# Refining a minibinder against a bacterial aspartyl protease

The target is an aspartyl protease, or possibly one domain of it, from unclassified Deltaproteobacteria. The site comprises two stretches of strand and a short neighbouring piece of helix and loop.

Target sequence: MADHPYRLDGELIIISVKLRGKLGSYNGKFVLDTGSSAIIIDHEIASDLGYSAKDGIGFSTVRSAVGKEKGYRLQIESIESLGQKTGSIEVRCHDLKEQGVEGLIGMSFLKQFKWCVDPEKQIISVK

The starting minibinder, 63 residues long: RNLVRIRVDDLMAFAKRIAAAFGIEDPEKFDKIWNFLMDRVEDGAEYVDIDLDGVIRLARRVQ

In silico complex, binder last:
């Protein structure tokens, strides 16, 4: 069992994420969102990793804890969070400027392992 | 009016064909074409009607 501290942004749980793409990696702070099915990143993060819509593989629309947005689907090299790493994964790229977050980690990632939230200690425990 | 009906699932491939036809390789110019098409998609739609003359005029302007 491993414990991972998290931060609150209002009521939103924020966790550390490492993304890897064509031009290197990005260390971000993403919303843990069981209401989202997907991994969602701001389009400027995709740009920092070396991607644009030209690299996209399709149209995307997502519903999440922060709203609905149009964008594109993109395959990146890896994502790592909560001690778990997934390679060659699809993310959804959207303009998240109005929502004020860098990205969201949804159930497609979270369902892969057992985890629990301890609000008193502000940790996520992973088995 | 010269509308073409395109499956939303095919919209990215359509955008890439337009860009290729006009020799558009710059990511920022591609973004303009993509945003033009993406903005036409209605919530929950399986198809989008695209003003073909409109997208061609845009592609010529950015090439």
């Amino acid at each position: 069992m491993a414990d991972h501290p998290y931060r609150l942004d209002g009521e939103l749980i924020i966790i550390s994420v490492k993304l890897r793409g064509k031009l290197g990696s990005y260390n971000g702070k993403f919303v843990l969102d069981t209401g989202s099915s997907a991994i969602i990143i701001d389009h400027e993060i995709a740009s920092d990793l070396g991607y644009s819509a030209k690299d996209g593989i399709g149209f995307s629309t997502v519903r999440s804890a922060v709203g609905k947005e149009k964008g594109y689907r993109l395959q990146i090299e890896s994502i790592e969070s909560l001690g778990q790493k997934t390679g060659s994964i699809e993310v959804r790229c959207h303009d998240l400027k109005e929502q004020g977050v860098e990205g969201l980690i949804g159930m497609s990632f979270l369902k892969q392992f057992k985890w629990c939230v301890d609000p008193e200690k502000q940790i996520i425990s992973v088995k | 009016r010269n509308l073409v009906r395109i499956r939303v699932d095919d919209l990215m491939a359509f955008a890439k064909r337009i860009a290729a036809a006009f020799g558009i390789e710059d990511p920022e110019k591609f973004d303009k074409i993509w945003n033009f098409l993406m903005d036409r998609v209605e919530d929950g739609a399986e198809y989008v009607d695209i003003d073909l003359d409109g997208v061609i005029r845009l592609a010529r302007r950015v090439q």

All structures here are computed, and every outcome comes from scoring a modelled interface rather than from measurement.

The binder's V8, W34, M38 and V41 gather around target F59. Binder M12 lies across target G56, I57 and G58, while binder F30 rests against target A53 and K54. Each variant is made from, and compared with, the best design so far, called the baseline.

## The binder's two contact helices

M12N/K16E/F30Y ranks far lower than the starting design. Originally, M12 and F30 supply nonpolar contacts and K16 hydrogen-bonds to the backbone of target G56. The variant cannot be placed reliably, perhaps because it makes those contacts more polar and glutamate cannot donate the bond.

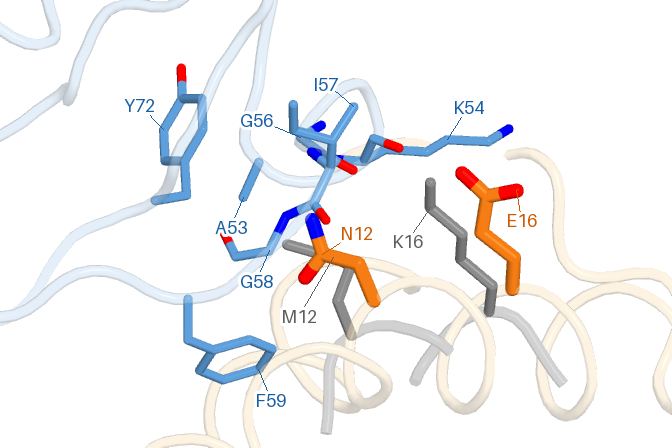
M12N and K16E near target G56, I57 and G58, with old side chains gray, new ones orange and target residues blue. Throughout, dashed lines are the polar contacts of just the one model drawn; the description keeps to bonds found in a majority of the models.

M12S/K16D/D39W is expected to be a much weaker binder. No dependable arrangement emerges. Serine has little of methionine's packing surface, aspartate reverses the charge near target G56, and tryptophan adds bulk where D39 only grazes target K70. Any of these could contribute.

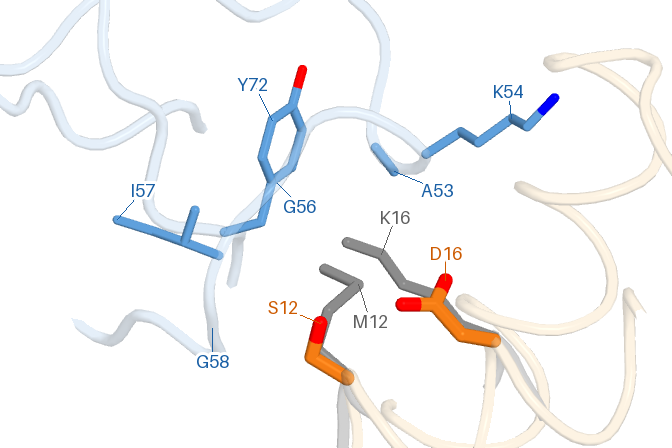
M12S and K16D, overlaid on the baseline's pose, near target G56, I57 and G58.

With F22H/D31T, the modelled interface improves, and this becomes the baseline. Position 22, in the first helix, makes no lasting target contact with either side chain. Position 31, in the second, brushes target S52 and A53 before and after. The contacts do not explain the gain.

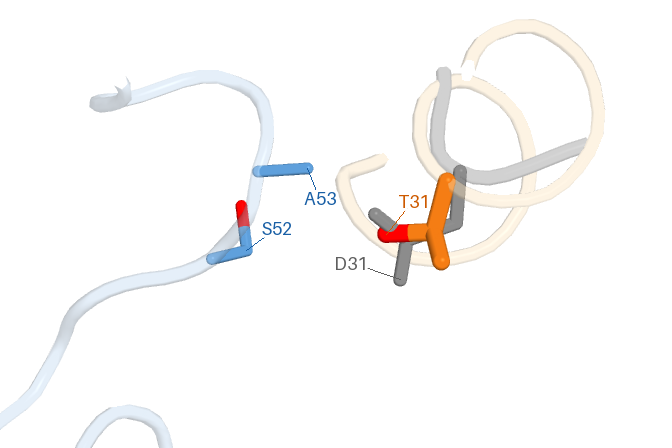
D31T beside target S52 and A53.

## The second helix and its flanking loops

R40Y/V41T is predicted to weaken binding greatly. Tyrosine gives up arginine's light contact with target K70, and binder D39 loses a backbone hydrogen bond to that lysine. Threonine keeps valine's contact with target F59 and its backbone bond to K70, and even adds a hydrogen bond to K70. One possible cost is a hydroxyl beside the aromatic ring, where a methyl group may fit better.

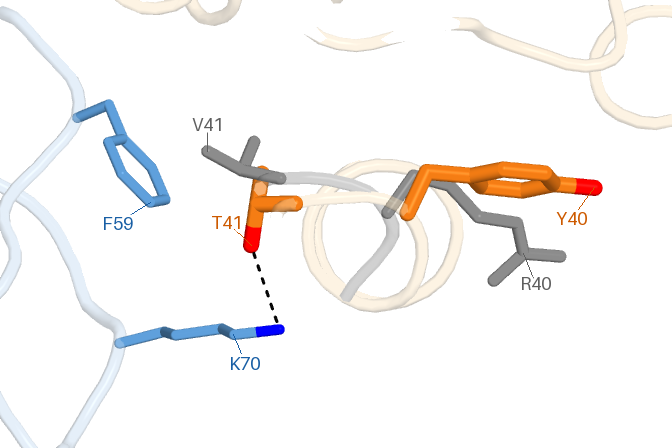
V41T and R40Y with target F59 and K70.

F30S/V41L is far inferior by the score. Its position on the target is uncertain. Serine presumably cannot cover target A53 and K54 as phenylalanine does, and the longer leucine may fit poorly in valine's place against target F59.

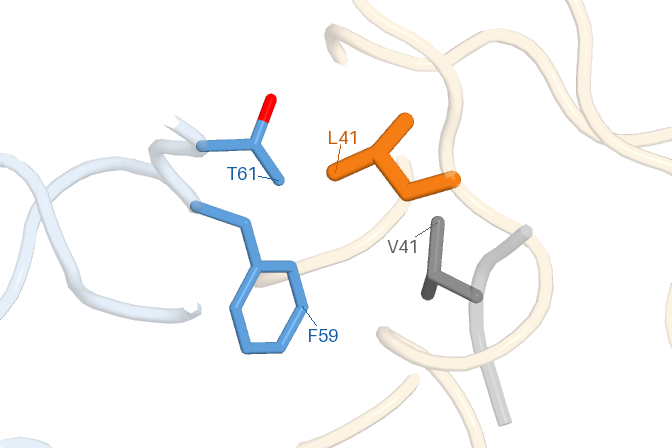
V41L near target F59 and T61.

K32E/E42P ranks higher, and both edits are carried forward. Neither position consistently touches the target, before or after, and binder M38 actually loses a backbone hydrogen bond to target K70. Proline might stiffen the loop after the second helix, but the contacts offer no explanation.

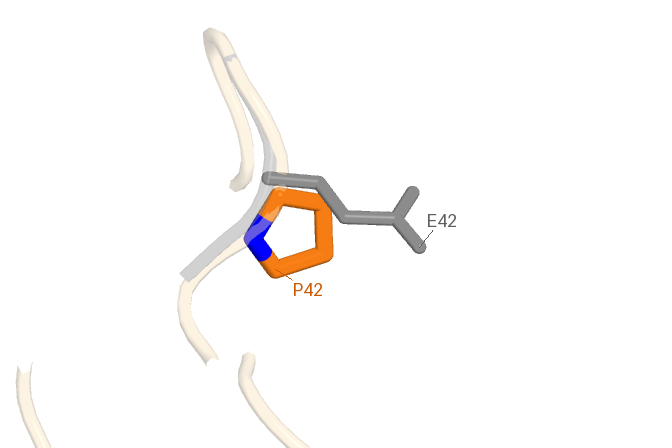
E42P in the binder's loop, with no target residue close enough to draw.

With E25Y/F30P, the modelled interface deteriorates sharply. In the baseline, the backbone of loop residue E25 hydrogen-bonds to target K54, which F30 also touches. The variant has no trustworthy placement. Proline removes the aromatic ring and may distort the second helix, though the tyrosine could also matter.

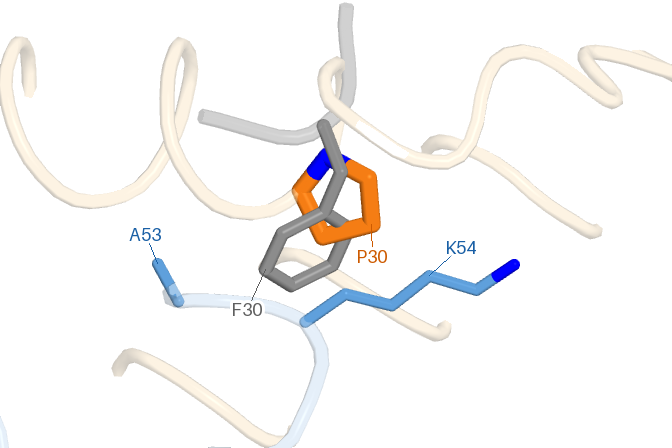
F30P, superimposed on the baseline's pose, beside target A53 and K54.

## The nonpolar face over the target's strands

M12I/V41I ranks far below the baseline. I41 retains valine's contacts with target F59 and K70. I12 still meets target G56 and G58 but misses I57, and binder W34 loses contact with target Y72. Both edits preserve hydrophobicity, so shape probably matters: flexible, unbranched methionine may lie especially well over glycines, which leave the target's backbone accessible.

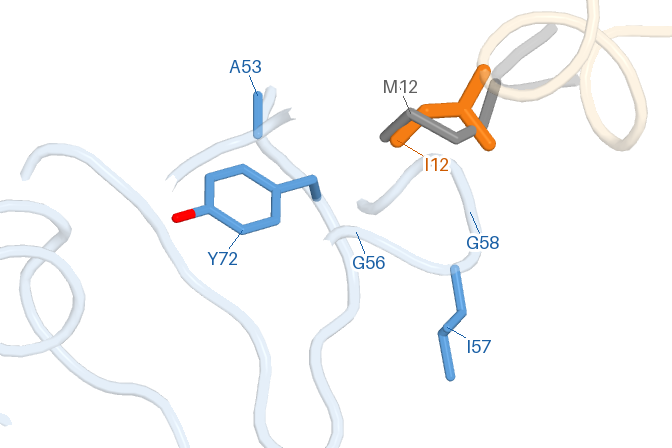
M12I with target G56, I57, G58 and Y72.

For V8I/M12T/F30V, much weaker binding is predicted. The model settles on no clear complex. Short, branched side chains probably cannot reproduce the reach of M12 over target G56 to G58, or of F30 over target A53 and K54. The effect of enlarging V8 beside target F59 cannot be separated out.

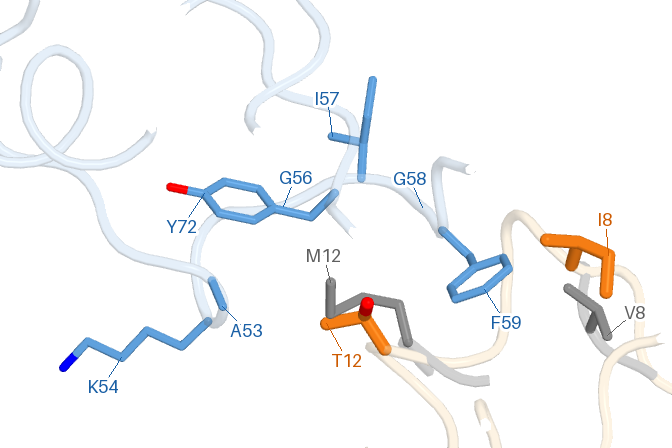
M12T and V8I along target G56, I57, G58 and F59.

I18R/M38I ranks about level with the baseline, which stays in place. Position 18 has no persistent target contact either way. I38 keeps methionine's contacts with target F59 and K70, loses G71 and gains a backbone hydrogen bond to K70, while binder W34 now reaches target G58. These changes may offset one another.

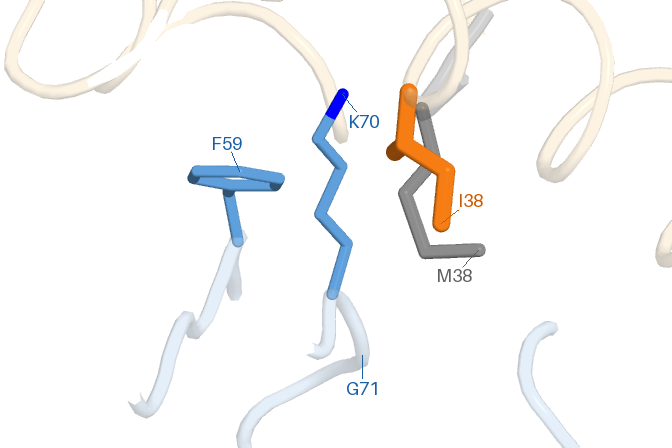
M38I against target F59, K70 and G71.

P27L/W34Y is expected to bind far more weakly. P27 only skims target S52 and K54, whereas W34 spans target A53, F59 and Y72, linking the helix and both strands. The variant's geometry is unresolved, but tyrosine's smaller ring may be unable to bridge that surface.

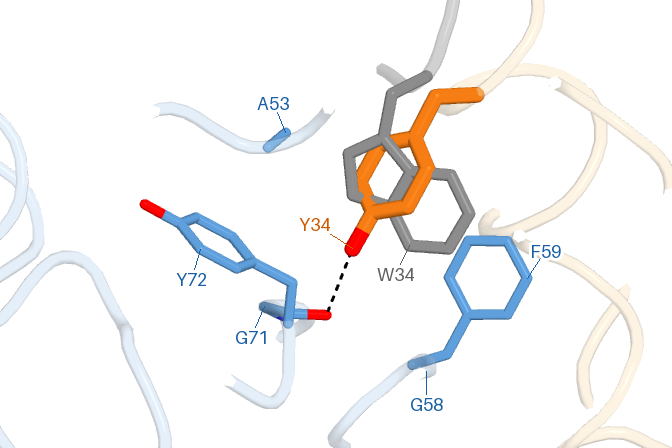
W34Y among target A53, F59 and Y72.

M12I/F30Y scores as far inferior. Unlike M12I/V41I, it yields no reliable complex. That difference hints that an added hydroxyl is unwelcome where F30 meets target A53 and K54, on top of any packing lost at position 12.

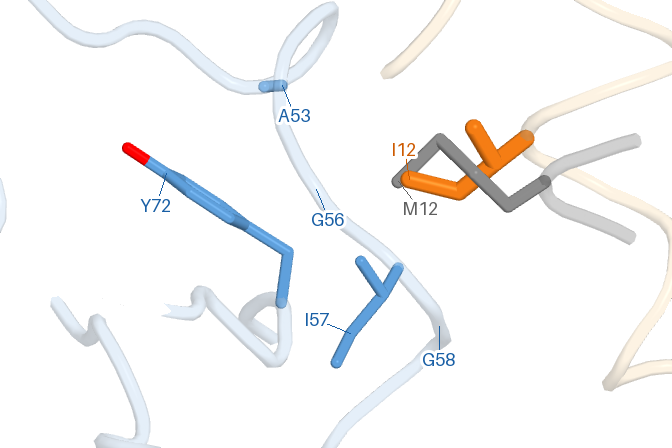
M12I facing target G56, I57 and G58.

## Around target F59 and K70

V8L/R17Q/M38I is predicted to strengthen binding and becomes the baseline. Leucine, like valine, leans on target F59, and position 17 remains without a stable target contact. I38 holds target F59 and K70 but leaves G71, and binder V41 gains packing against K70. Since M38I brings no net gain alongside I18R, fuller coverage of F59 by leucine is a plausible contributor, although no edit is isolated.

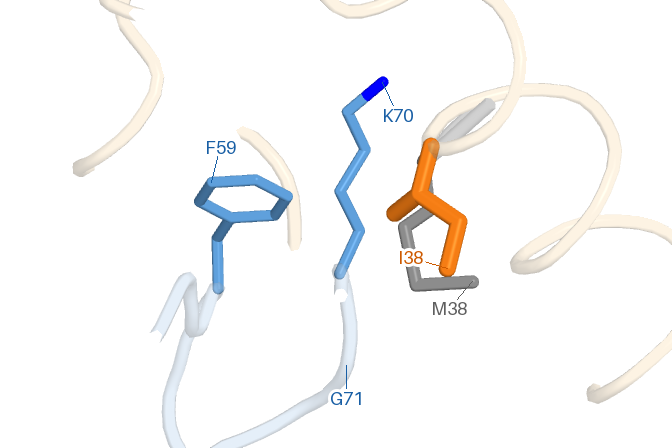
M38I next to target F59, K70 and G71.

L8K/I38S/D43E ranks lower. K8 and S38 both still touch target F59, but serine loses isoleucine's contact with target K70. The salt bridge from position 43 moves from target K68 to target R63. Charged and polar groups are probably poorer neighbours for the F59 ring, and the shifted bridge may also count.

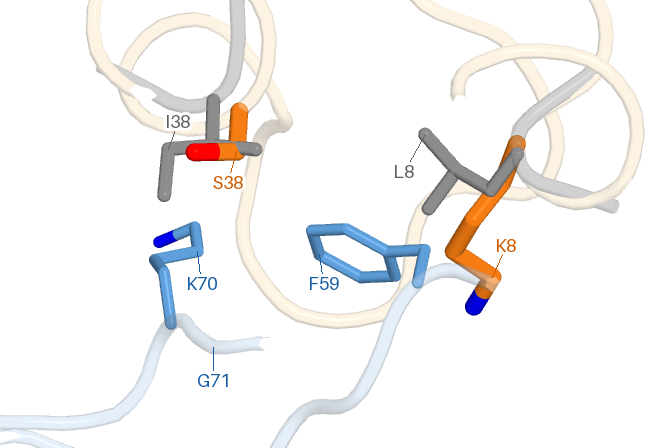
I38S and L8K around target F59, K70 and G71.

M12L/F30G/V41D makes the modelled interface much worse. The binder has no well-defined placement. Glycine strips away the ring over target A53 and K54, aspartate brings charge to valine's spot on target F59, and leucine adds a branch over target G56 to G58. Together they probably disturb packing across the site.

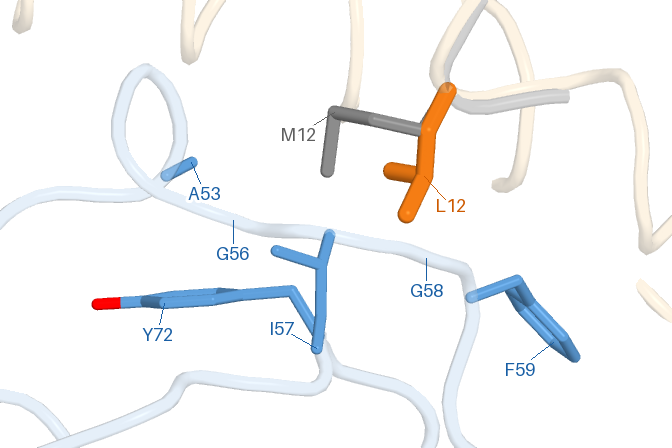
M12L, laid onto the baseline's pose, over target G56, I57 and G58.

E25D/P27D/I38F is expected to be a far weaker binder. Its contacts cannot be read with confidence. Phenylalanine may crowd the space that isoleucine fills against target F59 and K70, while the aspartates may reshape the start of the second helix and its preceding loop near target K54.

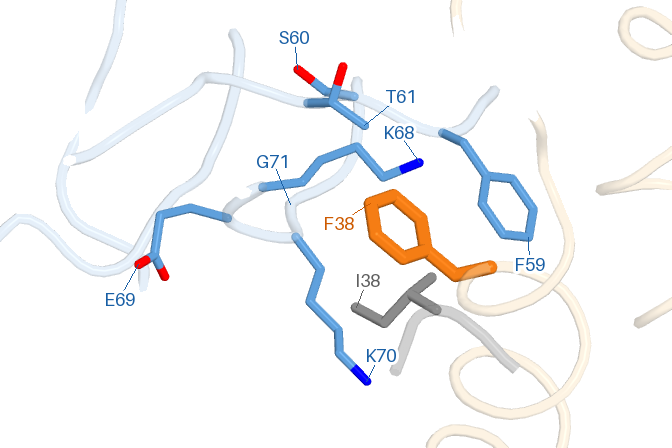
I38F, placed in the baseline's pose, near target F59, K70 and G71.

## The whole interface

The best design carries V8L/R17Q/F22H/D31T/K32E/M38I/E42P and ranks far higher than the start, with a confidently predicted interface.

Final sequence: RNLVRIRLDDLMAFAKQIAAAHGIEDPEKFTEIWNFLIDRVPDGAEYVDIDLDGVIRLARRVQ

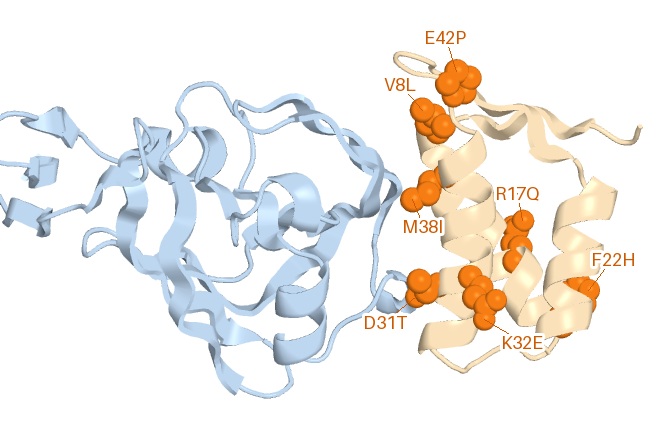
The final complex, with the target pale blue, the binder pale orange and side chains that differ from the start as orange spheres.

The predictions favor a nonpolar collar around target F59: leucine at binder position 8, tryptophan at 34, isoleucine or methionine at 38 and valine at 41. Beside it, they favor flexible M12 over target G56 to G58 and aromatic F30 over target A53 and K54. Polar links border this face, from binder K16 to the backbone of target G56, from the backbones of binder E25 and V41 to target K54 and K70 respectively, and from binder D43 to target K68.

Every variant that alters position 12, 30, 34 or 41 ranks far lower, even with similar side chains, though always in company with other edits. The predictions therefore argue against shrinking or reshaping these residues, or adding polarity around target F59. They favor keeping that core and exploring modest aliphatic changes at 8 and 38, along with positions at or beyond the rim.